Antibody Fv edits against a bacterial tetratricopeptide repeat protein

The target is a tetratricopeptide repeat protein from Bacteria, and the sequence below may be only one domain of it. Repeats of this family are pairs of helices that stack side by side and often serve as docking surfaces for other proteins. The binder is an antibody Fv, a heavy-chain and a light-chain variable domain. Every structure and every binding effect on this page is computed; nothing has been measured.

Target sequence: MAGQMDEAIKLYQQSIEIFPTAEAHTFLGWAYSFKGRLEDAIAECQKAIEVDPDFGNPYNDIGAYLIELGQYDEALPWLEQATQAKRYDAYFYAHYNMGRVWEQKGNWMRALSCYQEAYRLNPDYTLAERAMIRVRAKLN

Starting binder, heavy chain then light chain: VH: QVQLQQSGPELVRPGVSVKISCKGSGYRFTLYDIHWVKQSHAESLEWIGVIITKTGKTNYNQKFKDKATMTVDISSSTAYLELARLTSEDSAIYYCARSPLGAYFLDYWGQGTLVTVSS VL: DIVMTQTPKFLLVSAGDKVTITCKASQSISNHLTWYQQKPGQSPKLLIYYASSQFAGVPDRFTGSGYGTDFTFTISTVQAEDLAVYFCQQALELPLTFGGGTKVEIK

In silico complex, binder last:
């Protein structure tokens, strides 16, 4: 697992040297995040944005990595940018992650609204459904 | 805590240049771009330009292209605004503000630097 | 350049009143409309971005709405500490442009 991720990092680095793409930088960021290298992951997301600022994935991923670093307020504007991106087909992740921020801050009403939007965008997203149930219980 | 700390007030004579500093702290400096905004009075905000902190590339409001020069020093997390050949019309409060890469909303602002051009 | 027309220029209200400020763009800016608060002697502070998204730490009484050219900023129950000048700004394209501001005073 960890050794396979080290090989993936090397392969993505070689791919980028030949032909840098926003997707390749985003995947390299994921590989770093799996190893707990969150600052390196964020740096790769920045490079993905520089290659294609319309690509939504790196904005969501920066937000998610900032959440893992405990920087919840800083994460929100990045997640909002993901919801506005022209090229992104998984907007429900960004809404779910915004819900996680509001839930951590104790704002149950805003958390519920975010989780409801994630569920509306993808009804098969069981994490959003479970989160809605959890947060509704706190409002009662 | 995200902070943009600007250099202190400037009292200068007409025709002199001034250089204002803006030091970012509490955040990943190159993940955000730095904008400069002029406030001539309480209800007059004018955008001067933006500098891309990682590359130093600039985009100026055409109104300020021959007046303002923006630079950045990544190693000190500091952006600079130089105003050339000052006149009384340049007397104002100058703000730095940051935007996340890819966006143009200004989430944190410096405290402002008052520039007074005396005749 | 996109011209931002902000109305009204001035409001004198009582604590507890609803404040409504409008901002009109000279061309569509989609939802790229931003609202700032500037209290006396302070720098502007971001309140609302993307027309309706509240920035961190902003009280719930501050809301925004709109799309295209017509935008509305609302303080649902104004408080004494809301005395400020409020600015809209389009964040769609360079050069960034601001509205002329709305001064809100509390009697």
């Amino acid at each position: 697992m960890a050794g396979q991720m080290d090989e993936a990092i090397k392969l993505y680095q070689q791919s980028i040297e030949i032909f840098p793409t926003a997707e390749a930088h985003t995947f390299l960021g994921w590989a770093y995040s799996f190893k707990g290298r969150l600052e390196d992951a964020i740096a790769e997301c920045q490079k993905a944005i520089e290659v294609d600022p319309d690509f939504g994935n790196p904005y969501n991923d920066i937000g998610a990595y900032l959440i893992e670093l405990g920087q919840y307020d800083e994460a929100l504007p990045w997640l909002e940018q993901a919801t506005q991106a022209k090229r992104y087909d998984a907007y429900f992740y960004a809404h779910y992650n915004m819900g996680r921020v509001w839930e951590q801050k104790g704002n149950w009403m805003r958390a519920l609204s975010c989780y409801q939007e994630a569920y509306r965008l993808n009804p098969d997203y069981t994490l959003a459904e479970r989160a809605m149930i959890r947060v509704r219980a706190k409002l009662n | 805590q995200v902070q943009l700390q600007q250099s202190g007030p400037e009292l200068v004579r007409p025709g002199v240049s001034v250089k204002i500093s803006c030091k970012g702290s509490g955040y990943r400096f190159t993940l955000y771009d730095i904008h400069w905004v002029k406030q001539s009075h309480a209800e007059s905000l004018e955008w001067i330009g933006v500098i891309i902190t990682k590359t130093g590339k600039t985009n100026y409001n055409q109104k300020f292209k021959d007046k303002a020069t923006m630079t950045v020093d990544i190693s000190s997390s500091t952006a600079y605004l130089e105003l050339a050949r000052l006149t009384s019309e340049d007397s104002a409060i100058y703000y730095c503000a940051r935007s996340p890469l890819g966006a143009y909303f200004l989430d944190y602002w410096g405290q402002g630097t008052l520039v007074t051009v005396s005749s | 350049d996109i011209v931002m027309t902000q109305t009204p220029k001035f409001l004198l209200v009582s604590a507890g009143d609803k404040v409504t400020i409008t901002c009109k763009a000279s061309q569509s800016i989609s939802n790229h409309l931003t609202w700032y608060q500037q209290k006396p002697g302070q720098s502007p502070k971001l309140l609302i971005y993307y027309a309706s998204s509240q920035f961190a730490g902003v009280p719930d009484r501050f809301t925004g709405s709109g799309y295209g050219t017509d935008f509305t900023f609302t303080i649902s129950t104004v408080q004494a500490e809301d005395l400020a000048v409020y600015f809209c700004q389009q964040a769609l394209e360079l050069p960034l442009t601001f509205g002329g501001g709305t001064k809100v005073e509390i009697k």

Residues are numbered sequentially along each chain as shown, not by an antibody scheme. The site lies almost entirely on helices. Its greasy part includes the target's Ile42, Ile49, Ile62, Leu66, Leu69, Pro77 and Trp78. Around it sit many acids (Glu39, Glu50, Asp73, Glu74, Glu80), several glutamines (Gln46, Gln71, Gln81, Gln84) and one base, Arg110. In the starting design the heavy chain covers the greasy part and the acids near it, while the light chain works around Glu80, Gln84 and Arg110. Each candidate below is compared with the running best at that point.

The first candidate is heavy-chain K54T + light-chain S53T, one edit in CDR-H2 and one in CDR-L2. The pair is predicted to render the binder much less potent at binding the target, so the starting design stays the running best. Lys54 forms a salt bridge with the target's Glu50, and light-chain Ser53 hydrogen-bonds to Glu80. The model finds no placement of the edited binder that it trusts, so the new contacts cannot be read. Losing the lysine's charge opposite Glu50 may contribute, but the two edits are not separated.

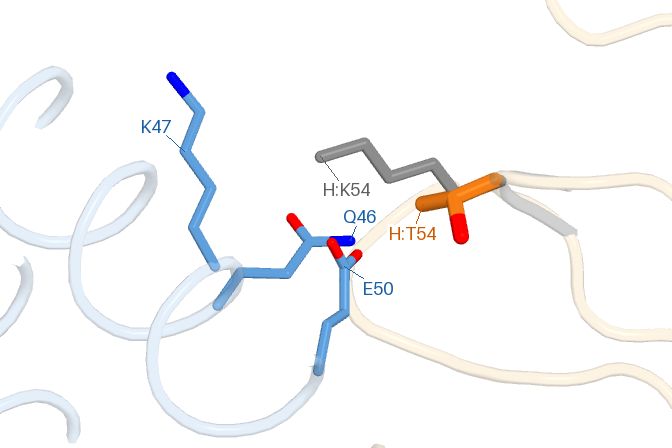
Close-up of heavy-chain K54T laid onto the earlier design's pose, with the old side chain in gray, the new one in orange and the target's Gln46, Lys47 and Glu50 in blue. These views use one predicted model apiece and draw its polar contacts as dashes; only those that persist from model to model count as bonds in the text.

The next candidate is heavy-chain L31I + G102L, in CDR-H1 and CDR-H3. Following these edits, this binder is predicted to bind the target much more weakly, and the running best is unchanged. Leu31 sits in the greasy part of the site, against the target's Ile42, Gln46, Ile62 and Trp78, while Gly102 only grazes Tyr59 and Gln81. Again no reliable pose emerges. One possible reason is that leucine at 102 is too bulky for a spot that glycine fills, though the isoleucine could equally be at fault.

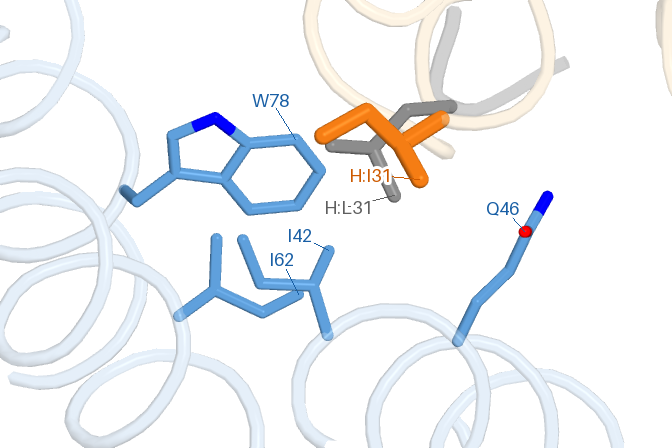
Close-up of heavy-chain L31I with the target's Ile42, Gln46, Ile62 and Trp78.

Next comes heavy-chain A103L + light-chain Y49D, in CDR-H3 and in the framework beside CDR-L2. The predicted effect on target engagement is a large reduction relative to the running best, which stays as it is. Ala103 rests on the target's Gln81, and light-chain Tyr49 lies against Pro77 and Glu80. The edited complex has no dependable pose. An aspartate near Glu80 would set two negative charges close together, a likely but unproven contributor.

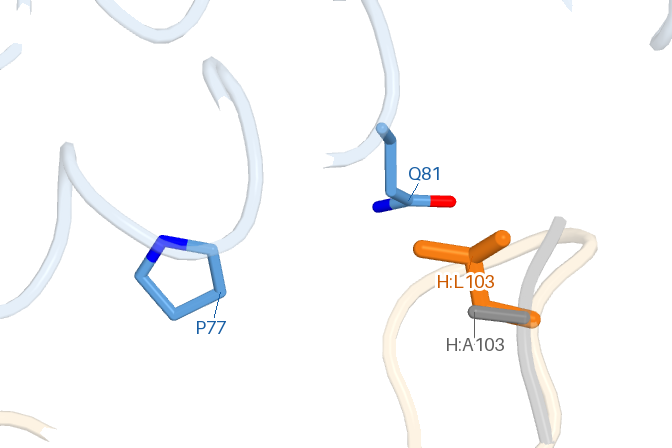
Close-up of heavy-chain A103L laid onto the earlier design's pose, with the target's Pro77 and Gln81.

The next candidate is heavy-chain I52Y + K54T, both in CDR-H2. It is predicted to render the binder more potent at binding the target, and it becomes the running best. Position 52 has no lasting target contact before or after. Thr54 gives up the lysine's salt bridge but still touches Glu50 and hydrogen-bonds to it. Thr30 keeps its bond to Gln46, now through its side chain rather than its backbone, while Leu31 loses its packing on Ile62. These contacts do not clearly explain the gain. They do suggest that a small polar side chain can serve opposite Glu50, and that K54T is not harmful in every setting.

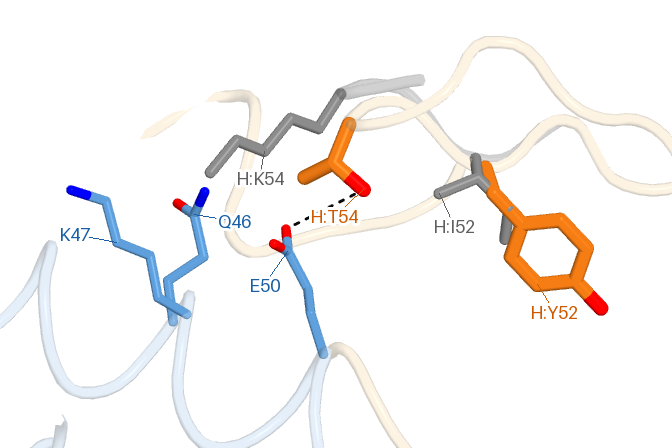
Close-up of heavy-chain K54T and I52Y with the target's Gln46, Lys47 and Glu50.

Heavy-chain R28H + T30Q follows, both in CDR-H1. Following these edits, this binder is predicted to bind the target much more weakly, so they are dropped. Arg28 makes a salt bridge with the target's Glu39, packs on Ile42 and hydrogen-bonds to Gln71; His28 keeps only a hydrogen bond to Glu39. Gln30 merely brushes Gln46, where Thr30 had bonded to it. Leu31 regains Ile62, but this probably does not make up for the contacts lost at the two edited positions.

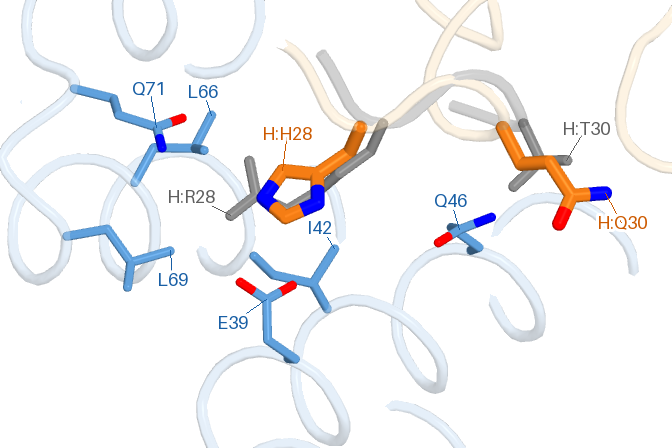
Close-up of heavy-chain R28H and T30Q with the target's Glu39, Ile42, Gln46, Leu66, Leu69 and Gln71.

The next candidate is heavy-chain R28F + Y108S, in CDR-H1 and CDR-H3. The predicted effect on target engagement is an improvement relative to the running best, and both edits are carried forward. Phe28 gives up the arginine's polar contacts and instead packs on Glu39, Ile42, Leu66 and Leu69. Val2 now reaches Glu74, and Leu31 again packs on Ile62. Position 108 has no steady target contact either way. A large aromatic ring plausibly suits this greasy patch better than a charged chain does, although the share due to Y108S is unknown.

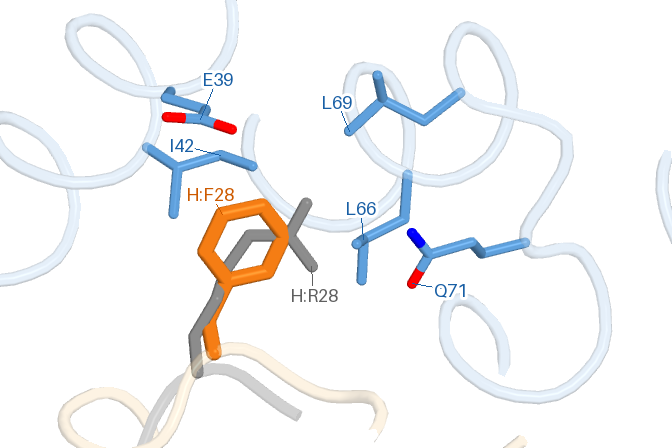
Close-up of heavy-chain R28F with the target's Glu39, Ile42, Leu66, Leu69 and Gln71.

Next is heavy-chain D33S + light-chain S53T, in CDR-H1 and CDR-L2. It is predicted to render the binder more potent at binding the target, and it becomes the running best. Position 33 has no steady target contact before or after, and Thr53 keeps the serine's packing and hydrogen bond at Glu80. Meanwhile heavy-chain Leu101 loses its packing on Gln46 and Trp78, and light-chain Tyr50 loses Gln81. The contacts therefore do not account for the gain. Removing an acid from a binder that faces an acid-rich site may help, but that is only an inference.

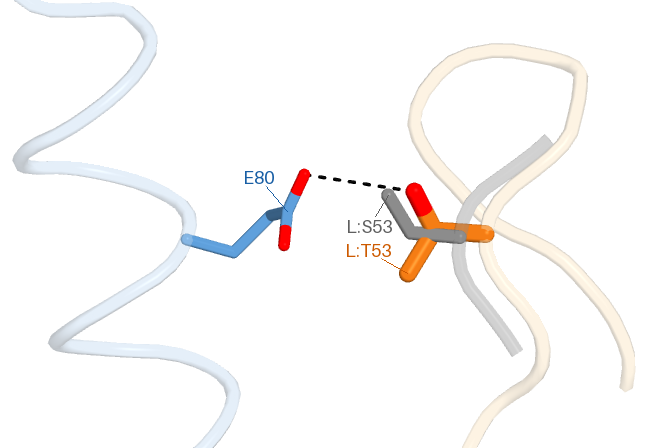
Close-up of light-chain S53T with the target's Glu80.

Light-chain Y50G + F55Y comes next, both in CDR-L2. Following these edits, this binder is predicted to bind the target much more weakly, and the running best stands. Tyr50 packs on the target's Glu80 and Gln84; Gly50 has no side chain to do so and makes no steady contact. Position 55 stays marginal, with Tyr55 only grazing Glu74 and Pro77. Nearby, heavy-chain Ala103 loses Gln81, light-chain Asn31 loses its bond to Gln84, and Tyr49 loses Pro77. The missing ring at position 50 is a reasonable suspect.

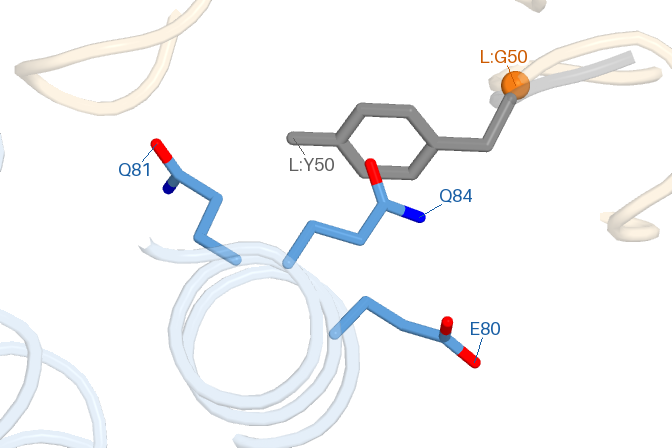
Close-up of light-chain Y50G with the target's Glu80, Gln81 and Gln84.

The next candidate is heavy-chain F28R + light-chain T53N, which restores the starting residue at position 28. The predicted effect on target engagement is a reduction relative to the running best, which is kept. Arg28 recovers its salt bridge with Glu39, its packing on Ile42 and its bond to Gln71, but the phenylalanine's hold on Leu66 and Leu69 is gone. Asn53 makes the same contacts with Glu80 as Thr53. Leu31 loses Ile62, and Tyr32 loses its hydrogen bond to Trp78. The likelier reason is the loss of greasy packing, which the regained polar contacts do not seem to offset.

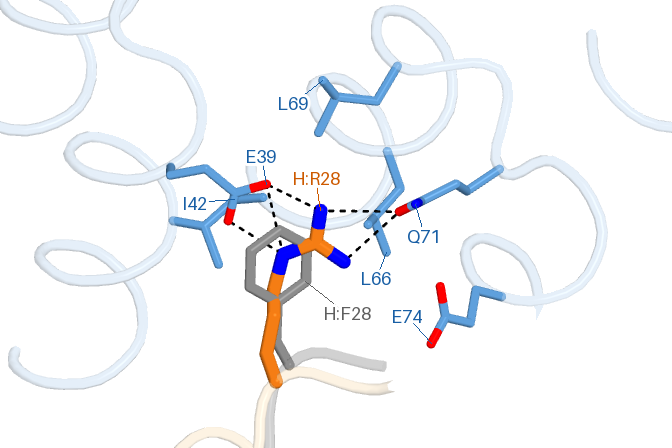
Close-up of heavy-chain F28R with the target's Glu39, Ile42, Leu66, Leu69, Gln71 and Glu74.

Heavy-chain T54N + G102R is next, in CDR-H2 and CDR-H3. It is predicted to render the binder less potent at binding the target, so neither edit is kept. Asn54 holds the same hydrogen bond to Glu50 as Thr54. Arg102 packs on Ile49 and Pro53, where Gly102 only grazed Tyr59 and Gln81, and the backbone of Thr30 now bonds to Gln46. On paper the contacts look no poorer, so they do not explain the drop.

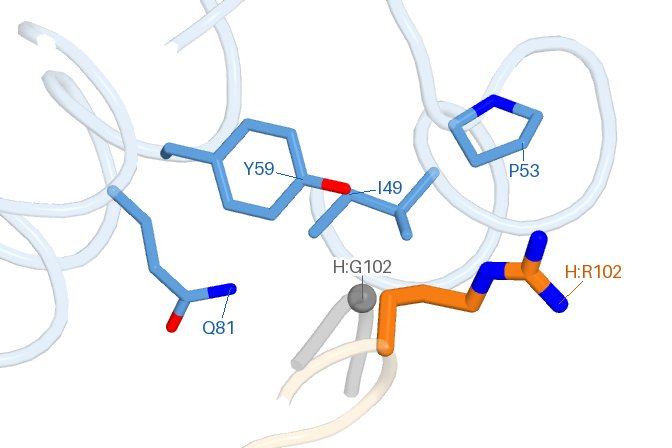
Close-up of heavy-chain G102R with the target's Ile49, Pro53, Tyr59 and Gln81.

Next comes heavy-chain F28I + light-chain Y50S. Following these edits, this binder is predicted to bind the target much more weakly, and the running best is unchanged. Ile28 packs only on Ile42, without the phenylalanine's reach to Glu39, Leu66 and Leu69. Ser50 just grazes Glu80, and the light chain also loses Asn31's bond to Gln84 and Thr53's bond to Glu80. Both edits replace an aromatic ring with something smaller, which probably leaves the surface less well covered.

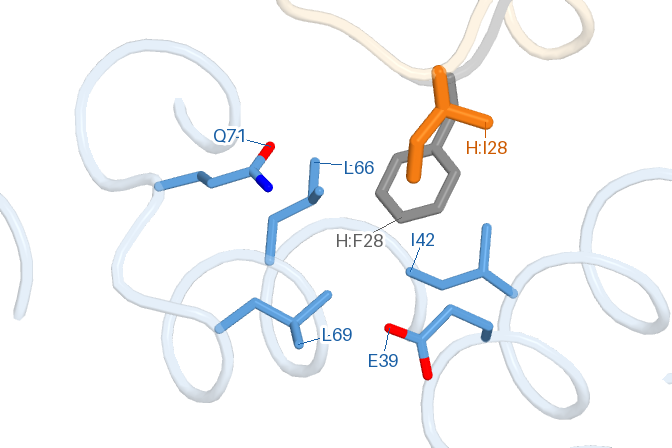
Close-up of heavy-chain F28I with the target's Glu39, Ile42, Leu66, Leu69 and Gln71.

The next candidate is heavy-chain T54Q + light-chain Q54W, in CDR-H2 and CDR-L2. The predicted effect on target engagement is comparable to the running best, which is retained. Gln54 only skims Gln46 and Glu50, losing the threonine's hydrogen bond. Light-chain Trp54 trades a hydrogen bond to Arg110 for packing against it. Elsewhere, the backbones of Thr30 and Leu101 bond to Gln46 and Gln81 respectively, and Leu101 also packs on Gln46. Losses and gains may roughly cancel.

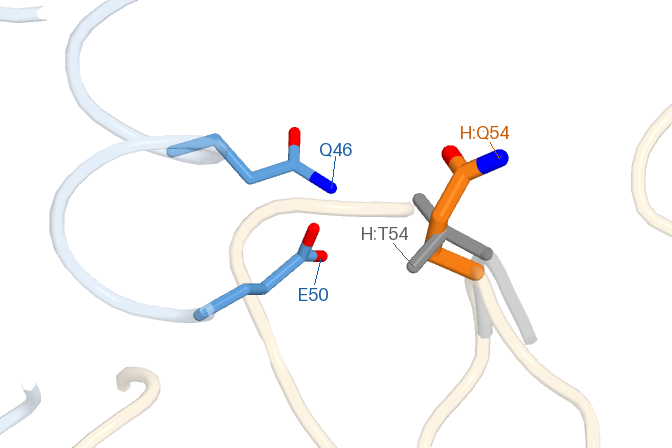
Close-up of heavy-chain T54Q with the target's Gln46 and Glu50.

Heavy-chain F28T + L31Y follows, both in CDR-H1. It is predicted to render the binder much less potent at binding the target, so the running best stays. Phe28 and Leu31 together cover much of the greasy surface, from Leu66 and Leu69 across Ile42 to Ile62 and Trp78. With both replaced, the model gives no pose worth trusting. Threonine is smaller and more polar than phenylalanine, a poor match for such a patch, but the tyrosine may matter as much.

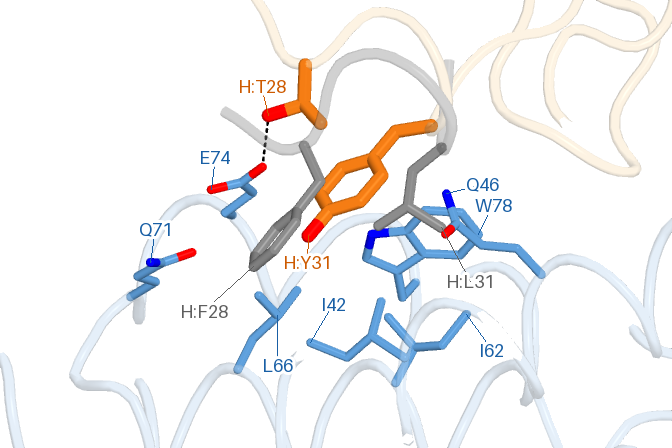
Close-up of heavy-chain L31Y and F28T with the target's Ile42, Gln46, Ile62, Leu66, Gln71, Glu74 and Trp78.

Next is heavy-chain T30Y + T54H, in CDR-H1 and CDR-H2. Following these edits, this binder is predicted to bind the target about as strongly as before, and the running best is kept. Tyr30 swaps the threonine's hydrogen bond to Gln46 for packing on Ile42, Ala43 and Gln46. His54 packs on and hydrogen-bonds to both Gln46 and Glu50, and Leu101 regains Gln46. The contacts look richer without any predicted benefit, and they do not say why.

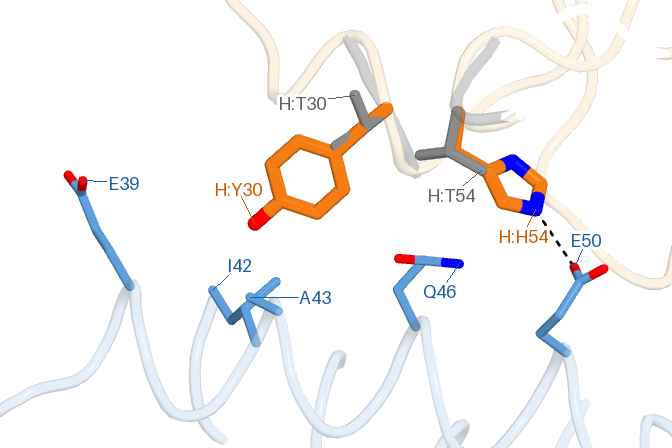
Close-up of heavy-chain T30Y and T54H with the target's Glu39, Ile42, Ala43, Gln46 and Glu50.

The overall best is the candidate that added heavy-chain D33S + light-chain S53T. It also carries heavy-chain R28F, I52Y, K54T and Y108S, and it is predicted to bind far more strongly than the starting design.

Overall best binder, heavy chain then light chain: VH: QVQLQQSGPELVRPGVSVKISCKGSGYFFTLYSIHWVKQSHAESLEWIGVIYTTTGKTNYNQKFKDKATMTVDISSSTAYLELARLTSEDSAIYYCARSPLGAYFLDSWGQGTLVTVSS VL: DIVMTQTPKFLLVSAGDKVTITCKASQSISNHLTWYQQKPGQSPKLLIYYASTQFAGVPDRFTGSGYGTDFTFTISTVQAEDLAVYFCQQALELPLTFGGGTKVEIK

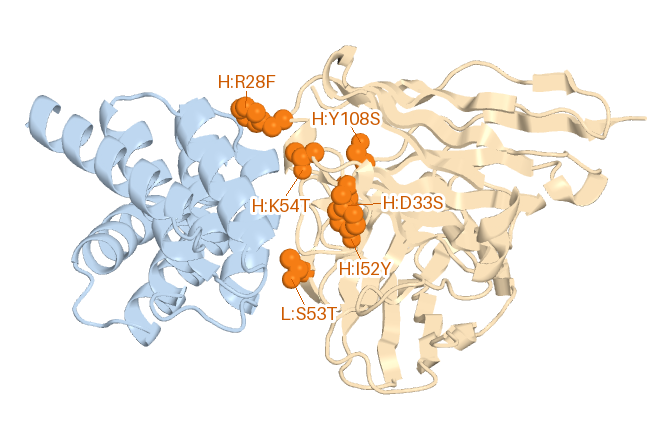
The whole complex, with the target in pale blue, the binder in pale orange and the side chains that differ from the start as orange spheres.

The predictions favor a binder that covers the target's greasy helical surface first and meets the surrounding acids with polar groups. At heavy-chain 28 they favor phenylalanine: arginine, histidine, isoleucine and threonine all appear in weaker candidates, though always beside a second edit. Leucine is the safest choice at heavy-chain 31, since isoleucine and tyrosine both come with large predicted losses, again in pairs. Light-chain 50 appears to need its tyrosine ring, as glycine and serine fare badly there. Opposite Glu50, heavy-chain 54 is more forgiving: threonine serves well, and glutamine or histidine can be tolerated. Near Glu80, threonine at light-chain 53 suits the best design, while an acid at light-chain 49 is best avoided. Glycine at heavy-chain 102 and alanine at 103 are worth keeping, because every larger replacement comes with a predicted loss, though never on its own. Heavy-chain Arg98, which pairs with Glu74, and light-chain Asp60, which pairs with Arg110, are never varied. Their charges match the target, but how much they matter remains untested.